The target is a bacterial protein annotated as containing a putative zinc finger/thioredoxin domain. Its binding site spans a cysteine-bearing region of strands and loops, a helix with the loop that follows it, and a further stretch of strand and loop.

Target sequence: MPSVGDSIDAYCLKCKLLLDHVVLFKVGGAVKRVQCRTCGTQHQYRPAAQADRKNTAEKKPAVRKTAAAKKADAAQALAGQAALAWDRKTRETPPDMPIRDYSLGEIYRLNDVIRHPIFGVGFVEKVVSDKSISVLFSDAVRLMGMHIAP

The starting design is a 66-residue minibinder: PSPELRRIIEIMIMKIMRMIAAIRGIKKSKDNSVRALYIKMLLQTEDQFRHIFRKFIKVATREANQ

This is the structural model for those sequences.
């Protein structure tokens, strides 16, 4: 029985292949979400037998989870998604892209790379307004200020 | 080659290109933080390549035995 962090064979929805995955978390002893070791995409666990099924018996009866367990599962999934997206952005960023130290007084554009003293290197994912940006860090997407005079 | 094997080869080629890009980033970076990013990218991509390469060997062997 694989544990969180162990390898498991699963169908990768992005690669469209049966590939090796990392178990991200389990619900009630069942593997729920996995990360493809080849592309890094996080998605629902799909074993080989289930990969070819389209309209089989419904998903197992709703296995009851407490609100706390469901919240913990969602938080773990979101953290995994940020890490995967961060890795993808790192792969897609040109080798000579400058990293700018984060400062509230600066103006940032989409896809700028910043260095934050606490959160590390981040990628500007969205310019939310003339005063705020959404920045992808390795552990989370964070809303940050910009263009604020001292 | 089968559609599965062709897909595997395409993925392997993309990983090789990404590793080359990471190496270029390491060589051109003047900032230690940027260079660390490219080193992490290189190591992660090398790990990903290792996994798809093992899959390549499995599938190629399976198809040769069929």
């Amino acid at each position: 029985m694989p544990s969180v962090g162990d390898s498991i064979d699963a169908y990768c929805l992005k690669c469209k292949l049966l590939l090796d995955h990392v178990v991200l978390f389990k619900v009630g002893g069942a593997v729920k979400r996995v990360q493809c070791r080849t592309c890094g995409t996080q998605h629902q666990y799909r074993p080989a037998a289930q990969a070819d099924r389209k309209n089989t018996a419904e998903k197992k009866p709703a296995v009851r989870k407490t609100a706390a367990a469901k919240k913990a599962d969602a938080a773990q999934a979101l953290a995994g998604q940020a890490a995967l997206a961060w890795d993808r952005k790192t792969r897609e960023t040109p080798p000579d892209m400058p990293i700018r130290d984060y400062s509230l007084g600066e103006i940032y554009r989409l896809n700028d790379v910043i260095r934050h003293p606490i959160f590390g290197v981040g990628f500007v994912e969205k310019v939310v307004s003339d005063k705020s940006i959404s920045v992808l860090f390795s552990d989370a997407v964070r809303l940050m200020g910009m263009h604020i005079a001292p | 080659p089968s559609p599965e094997l062709r897909r595997i080869i395409e993925i392997m080629i993309m990983k090789i290109m990404r590793m080359i890009a990471a190496i270029r980033g390491i060589k051109k970076s003047k900032d230690n933080s940027v260079r660390a990013l490219y080193i992490k990218m290189l190591l992660q991509t090398e790990d990903q390549f290792r996994h798809i390469f093992r899959k390549f060997i499995k599938v190629a062997t399976r198809e040769a035995n069929q």

The binder's first helix lies against target C15, L17, T38 and R91, while its second runs from target R115 past W86 to L19. All structures and outcomes here are computed, and no experiment backs them. Mutations always refer to the binder, and each mutant is compared with the parent sequence, meaning the best design so far.

## Mutant 1: R54K

Would you say R54K pushes the binder's affinity up or down?

Prediction: Neither direction, it seems. R54, in the second helix, only grazes target D20, and lysine finds no lasting partner. The pose shifts and binder R18 gains a salt bridge to target D87, but the parent sequence stays.

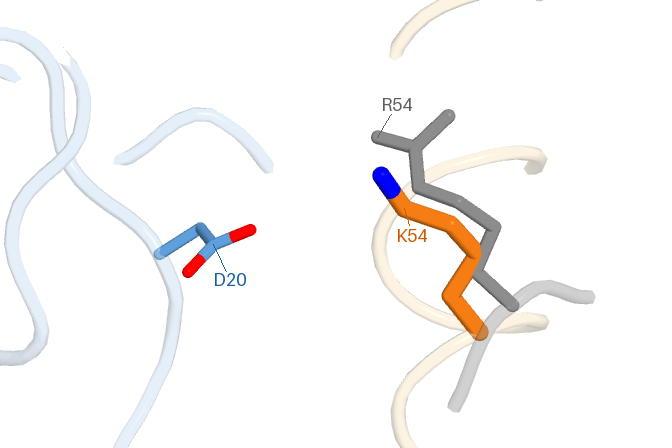
R54K beside target D20, with the old side chain gray, the new one orange and the target blue. Dashes in these pictures mark polar contacts in a single prediction; the text follows the consensus of the predictions, so the two can differ.

## Mutant 2: L37F

Is L37F an upgrade?

Prediction: Yes, an upgrade. From the second helix, leucine rests against target W86. Phenylalanine keeps that contact and also reaches target T90, T93, I99, V121 and F123, suggesting that its ring fills a largely hydrophobic pocket that leucine leaves partly empty. L37F is carried forward.

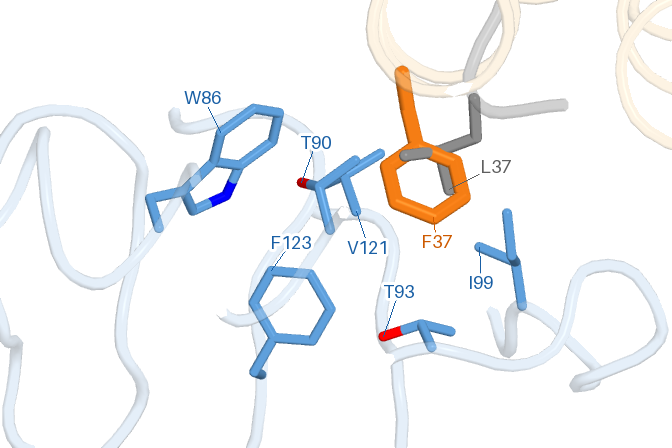
L37F among target W86, T90, T93, I99, V121 and F123.

## Mutant 3: F37I and K40R

What happens to affinity when F37I and K40R are introduced?

Prediction: Affinity falls. Of the pocket contacts, isoleucine retains only target W86. One turn along the helix, arginine loses lysine's salt bridge to target D87. The pose shifts too, costing binder R18 its hydrogen bonds to the target backbone. An underfilled pocket is a plausible cause, though the two mutations are not separated.

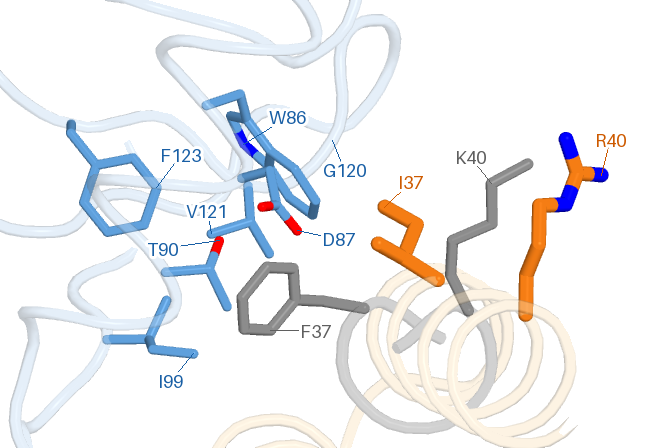
F37I and K40R near target W86, D87, T90, I99, V121 and F123.

## Mutant 4: V34D and Y38L

Is pairing V34D with Y38L harmful or helpful?

Prediction: Very harmful, apparently. Both original residues sit in the second helix and lean on target I99. Aspartate forms a salt bridge with target R115 and leucine just brushes target P95, but neither covers I99. The new charge pair probably cannot repay the lost nonpolar packing.

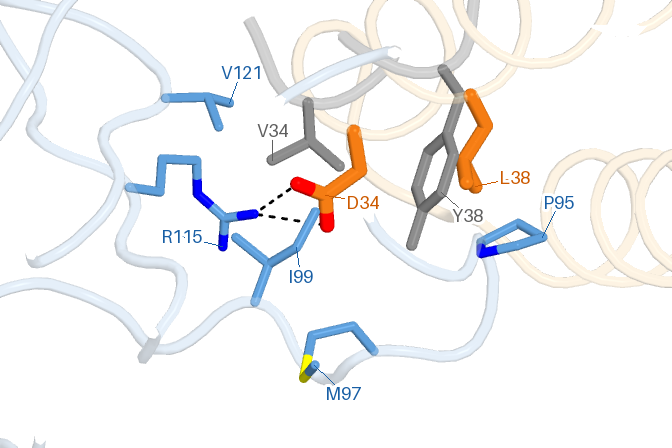
V34D and Y38L near target P95, I99 and R115.

## Mutant 5: F37W and K40L

Do you expect F37W and K40L to push affinity up or down?

Prediction: Down, by a lot. Tryptophan touches target T93, I99 and V121 but gives up W86, T90 and F123, so the larger ring may fit the pocket poorly. Leucine, being uncharged, also forfeits the salt bridge to target D87.

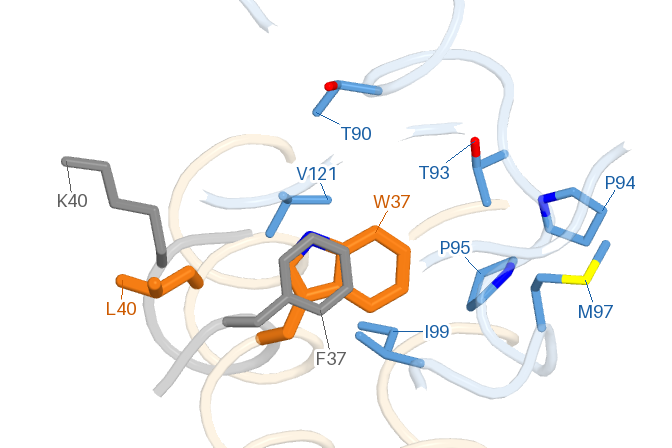
F37W and K40L near target T90, T93, I99 and V121.

## Mutant 6: M41V

Is M41V an upgrade?

Prediction: No, a steep downgrade. Methionine extends from the second helix to target P95, whereas valine scarcely reaches target P95 or T90. A short, branched side chain seems unable to span the gap that a long, flexible one fills.

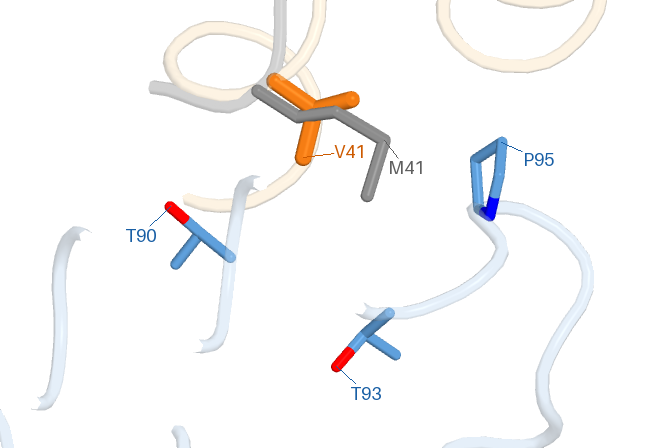
M41V facing target T90, T93 and P95.

## Mutant 7: K40Q and K55R

How does affinity respond to K40Q and K55R?

Prediction: Affinity falls sharply. Glutamine lies against target W86 and replaces the salt bridge to target D87 with a hydrogen bond. Further along the second helix, arginine keeps lysine's contacts with target L18 and L19 and adds salt bridges to target D9 and D20. These contacts do not explain so large a drop.

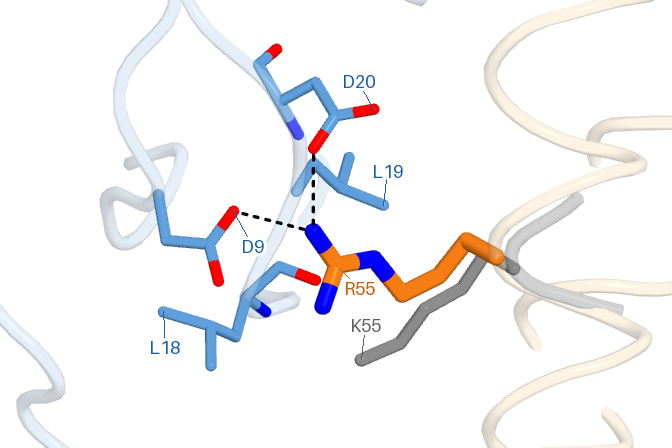
K55R with target D9, L18, L19 and D20.

## Mutant 8: R7V and D31K

Are R7V and D31K together harmful or helpful?

Prediction: Very harmful, apparently. The mutant cannot be placed reliably on the target. In the parent sequence, R7 of the first helix hydrogen-bonds to the backbone of target K14 and C15, and D31, in the connecting loop, pairs with target R115. Valine's side chain cannot make such bonds, and lysine would presumably repel R115.

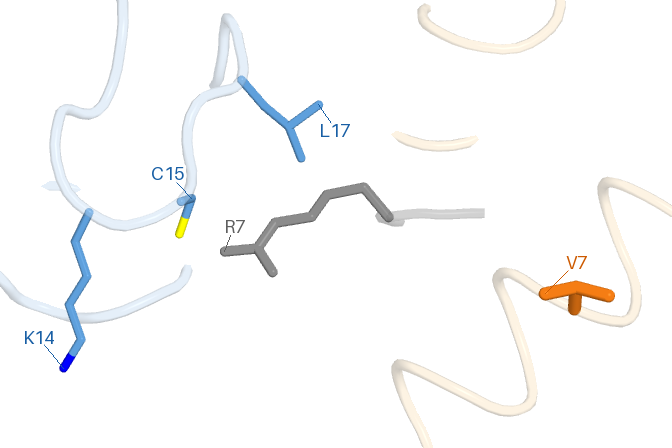
R7V near target K14, C15 and L17, with the mutant laid onto the parent's pose.

## Mutant 9: K30E

Which way do you think K30E moves affinity?

Prediction: Far down. K30 sits in the binder's loop without a steady target partner, yet the glutamate version yields no trustworthy bound arrangement. The contacts offer no explanation.

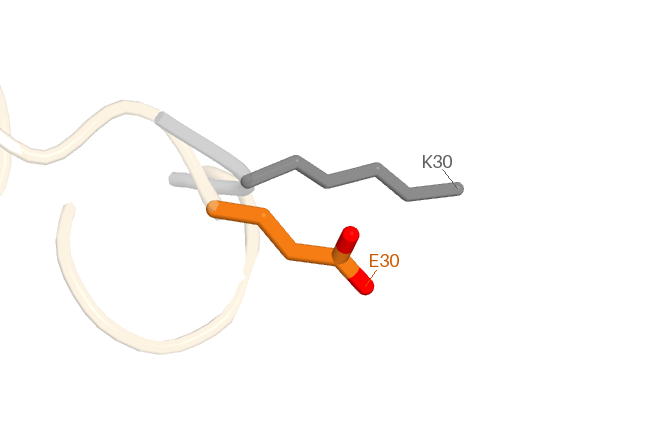
K30E laid onto the parent's pose, with no target residue close enough to draw.

## Mutant 10: K15T and K40I

Is K15T with K40I an upgrade?

Prediction: No, more of a sidegrade. Threonine, in the first helix, drops lysine's hydrogen bond to the backbone of target T38. Isoleucine trades the salt bridge with target D87 for packing against target W86. Neither lysine appears indispensable, though the new packing may offset a loss. The parent sequence is unchanged.

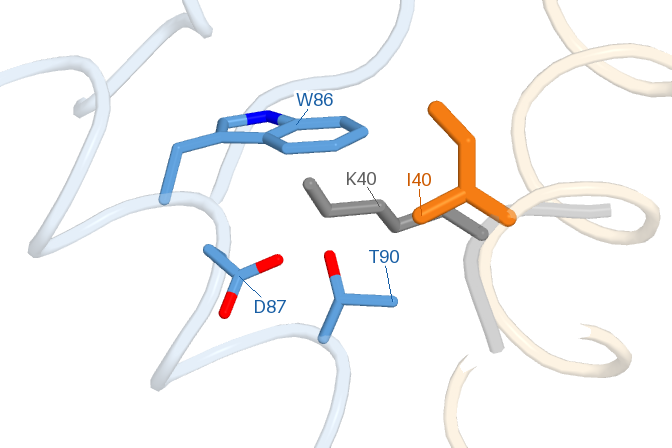
K40I beside target W86, D87 and T90.

## Mutant 11: I8M and D31P

What happens to affinity when I8M and D31P enter the binder?

Prediction: Affinity falls steeply. No dependable pose emerges, so the new contacts are unknown. In the parent sequence, I8 of the first helix rests on target L17, and D31 pairs with target R115. Proline removes that negative charge and may distort the loop, but methionine could share the blame.

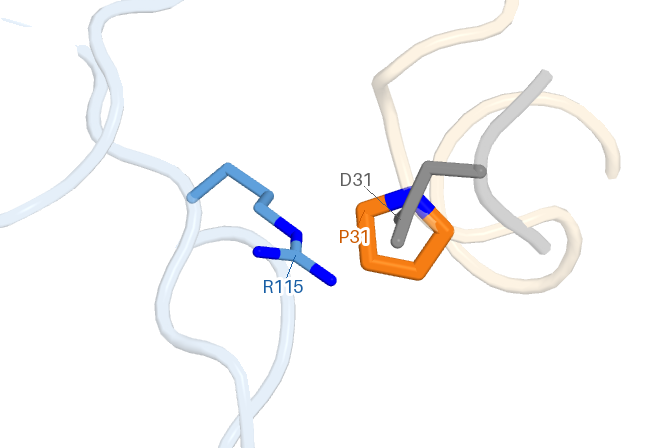
D31P near target R115, with the mutant laid onto the parent's pose.

## Mutant 12: D31S

Is D31S harmful or helpful?

Prediction: Harmful, apparently. Serine still hydrogen-bonds to target R115, but aspartate's salt bridge and packing are gone. This single mutation suggests that R115 prefers a negative charge here to a merely polar group.

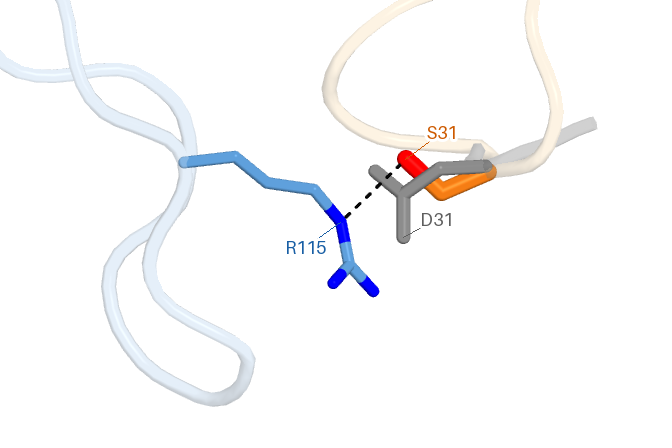
D31S beside target R115.

## Mutant 13: K55L

In your view, does K55L push affinity up or down?

Prediction: Down, and strongly. Lysine hydrogen-bonds to the backbone of target L18 and lies along target L19, while leucine hardly meets either. The position seems to benefit from both length and a hydrogen-bond donor at the tip.

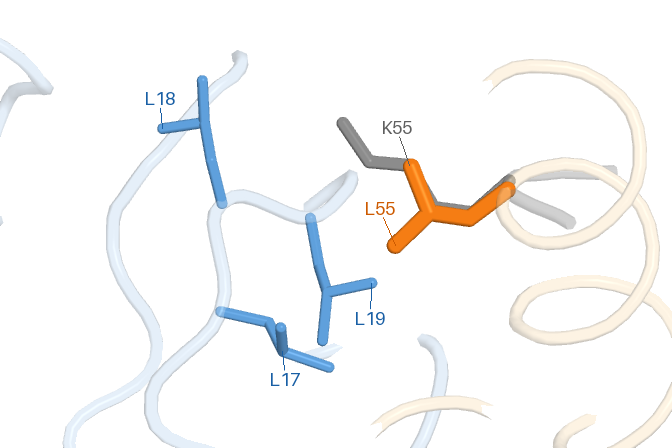
K55L beside target L17, L18 and L19.

## Mutant 14: R7T and R18V

Do R7T and R18V amount to an upgrade?

Prediction: No, a major downgrade. Both first-helix positions keep their packing, threonine on target L17 and valine on target P95. What disappears is hydrogen bonding to the target backbone, at K14 and C15 for binder R7 and at T90, R91 and T93 for binder R18. One or both arginines probably act as polar anchors.

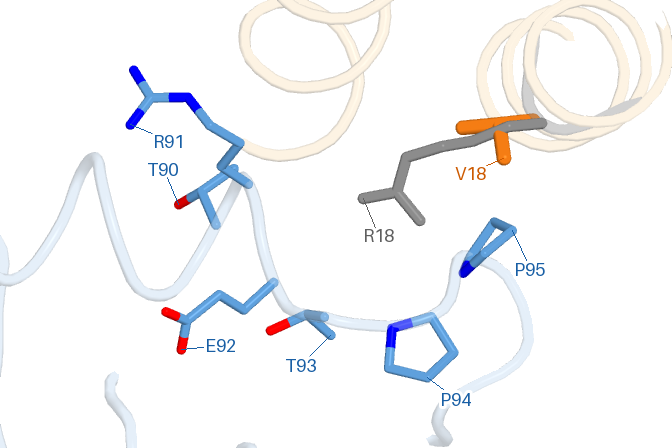
R18V beside the target stretch from T90 to P95.

## Mutant 15: R18W and Q44R

What becomes of affinity with R18W and Q44R?

Prediction: Affinity drops a long way. The binder has no convincing placement. Tryptophan is unlikely to reproduce the backbone hydrogen bonds of binder R18. Q44, in the second helix, bonds to the backbone of target D87 and R91, and an arginine there might crowd or repel R91. Either mutation could be responsible.

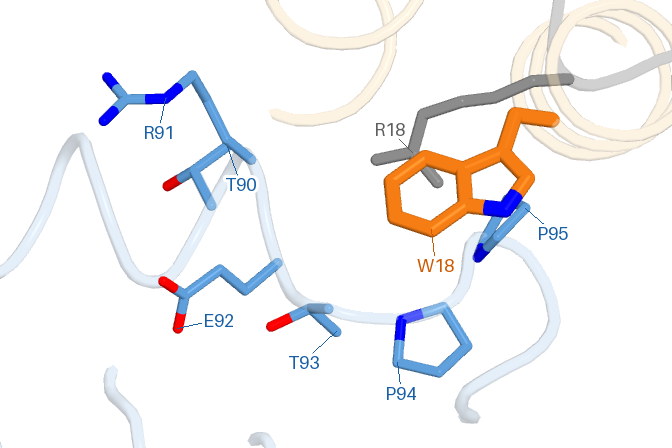
R18W beside target residues T90 through P95.

## Mutant 16: G25M and Y38H

Is combining G25M with Y38H harmful or helpful?

Prediction: Helpful, apparently. Glycine in the first helix has no stable contact, whereas methionine reaches target P95 and D96. Histidine exchanges tyrosine's packing on target I99 for a hydrogen bond to the backbone of target P95. Both engage the same target loop, so the gain may come from either or both. The pair is carried forward.

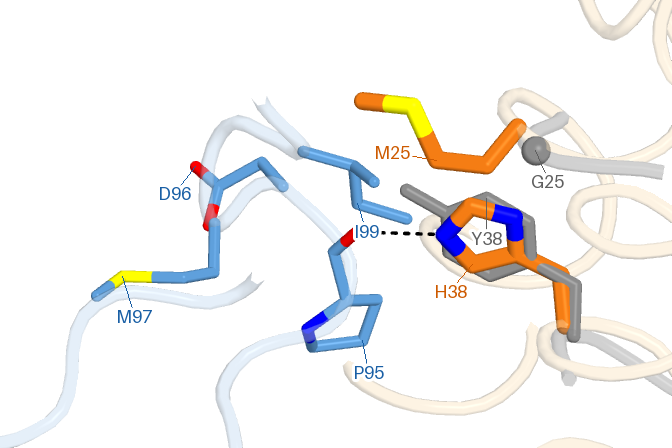
Y38H and G25M around target P95, D96, M97 and I99.

## Mutant 17: S29T and V34I

Would you guess that S29T and V34I send affinity up or down?

Prediction: Neither direction, it seems. Binder loop position 29 makes no lasting contact before or after, and isoleucine meets target I99 and R115 just as valine does. These conservative mutations are not kept.

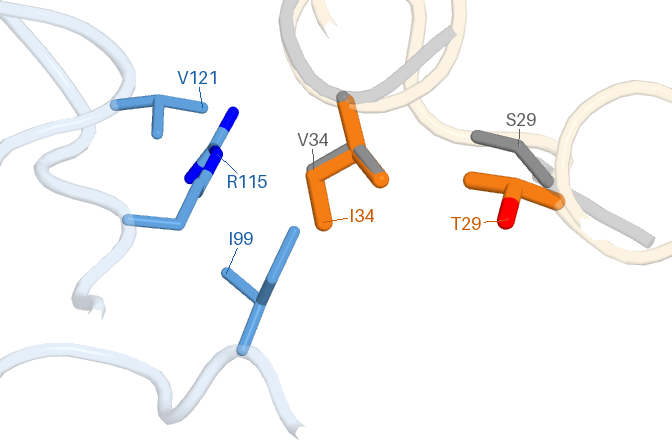
V34I and S29T with target I99, R115 and V121.

## Mutant 18: K40R and D47E

Is K40R with D47E an upgrade?

Prediction: No, a sidegrade. Arginine preserves the salt bridge to target D87, though not lysine's contact with target W86. At position 47 of the second helix, neither acid engages the target steadily. Both charges are conserved, which may be why little changes, and the parent sequence stands.

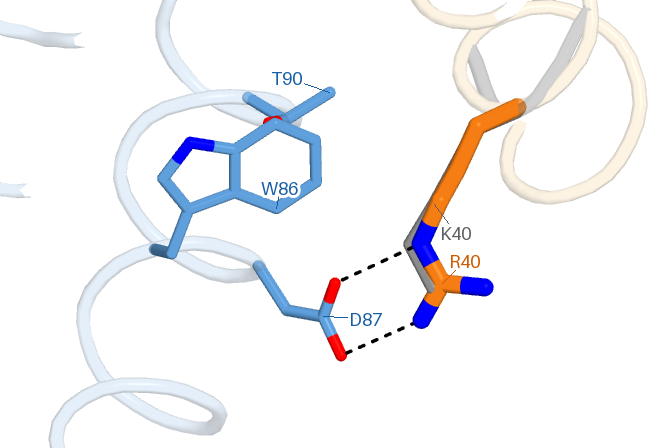
K40R beside target W86, D87 and T90.

## Mutant 19: K30E and S33W

What happens to affinity when K30E and S33W are introduced?

Prediction: Affinity rises. Near the start of the second helix, serine only skims the target. Tryptophan spreads over target R115, P117, F119 and G120 and hydrogen-bonds to the backbone of P117. Binder E30 has no steady contact, and K30E alone fares badly in an earlier parent sequence, so tryptophan is the likelier contributor, although it is not tested alone. Both mutations are kept.

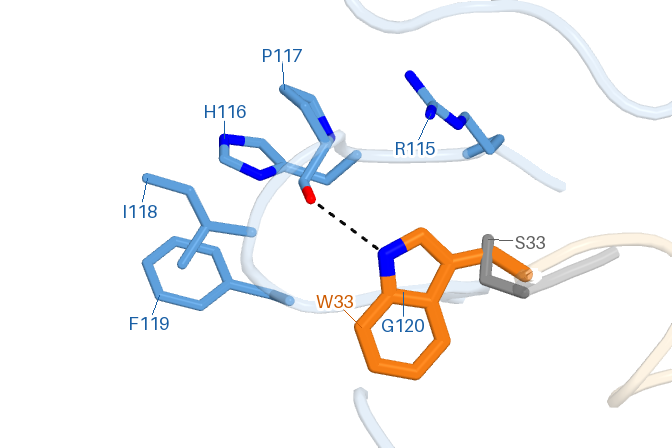
S33W against the target stretch from R115 to G120.

## What the target wants

The best design is mutant 19, which carries G25M, K30E, S33W, L37F and Y38H. It has a confidently modelled interface and is predicted to bind far better than the starting design.

Final sequence: PSPELRRIIEIMIMKIMRMIAAIRMIKKSEDNWVRAFHIKMLLQTEDQFRHIFRKFIKVATREANQ

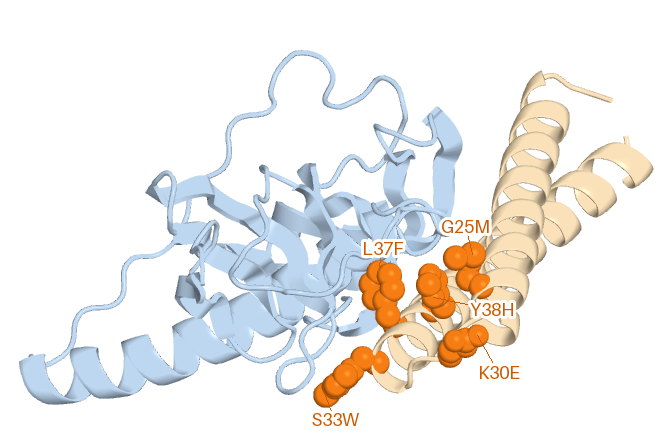
The final complex, with the target pale blue, the binder pale orange and the side chains that differ from the start as orange spheres.

The predictions favor a second helix with well-fitted nonpolar side chains: phenylalanine at 37 for the pocket lined by target W86, I99, V121 and F123, methionine at 41 reaching target P95, and valine or isoleucine at 34. Tryptophan at 33, histidine at 38 and first-helix methionine at 25 also appear in improved designs, though each arrives with a partner mutation, and M25 has no steady contact in the final model.

Around this core, the predictions favor aspartate at binder position 31, opposite target R115, and long polar side chains that hydrogen-bond to the target backbone. The evidence is clearest for binder K55, while that for R7, R18 and Q44 comes from paired mutations. Binder positions 15, 29, 40, 47 and 54 tolerate at least some change.

The predictions argue against shortening binder residues 41 or 55 and against removing the charge at 31. From paired mutations, they also caution against isoleucine or tryptophan at 37 and against replacing the arginines at 7 and 18. Extra salt bridges are no guarantee of progress, since the mutants containing V34D and K55R gain them and are still expected to bind much more weakly.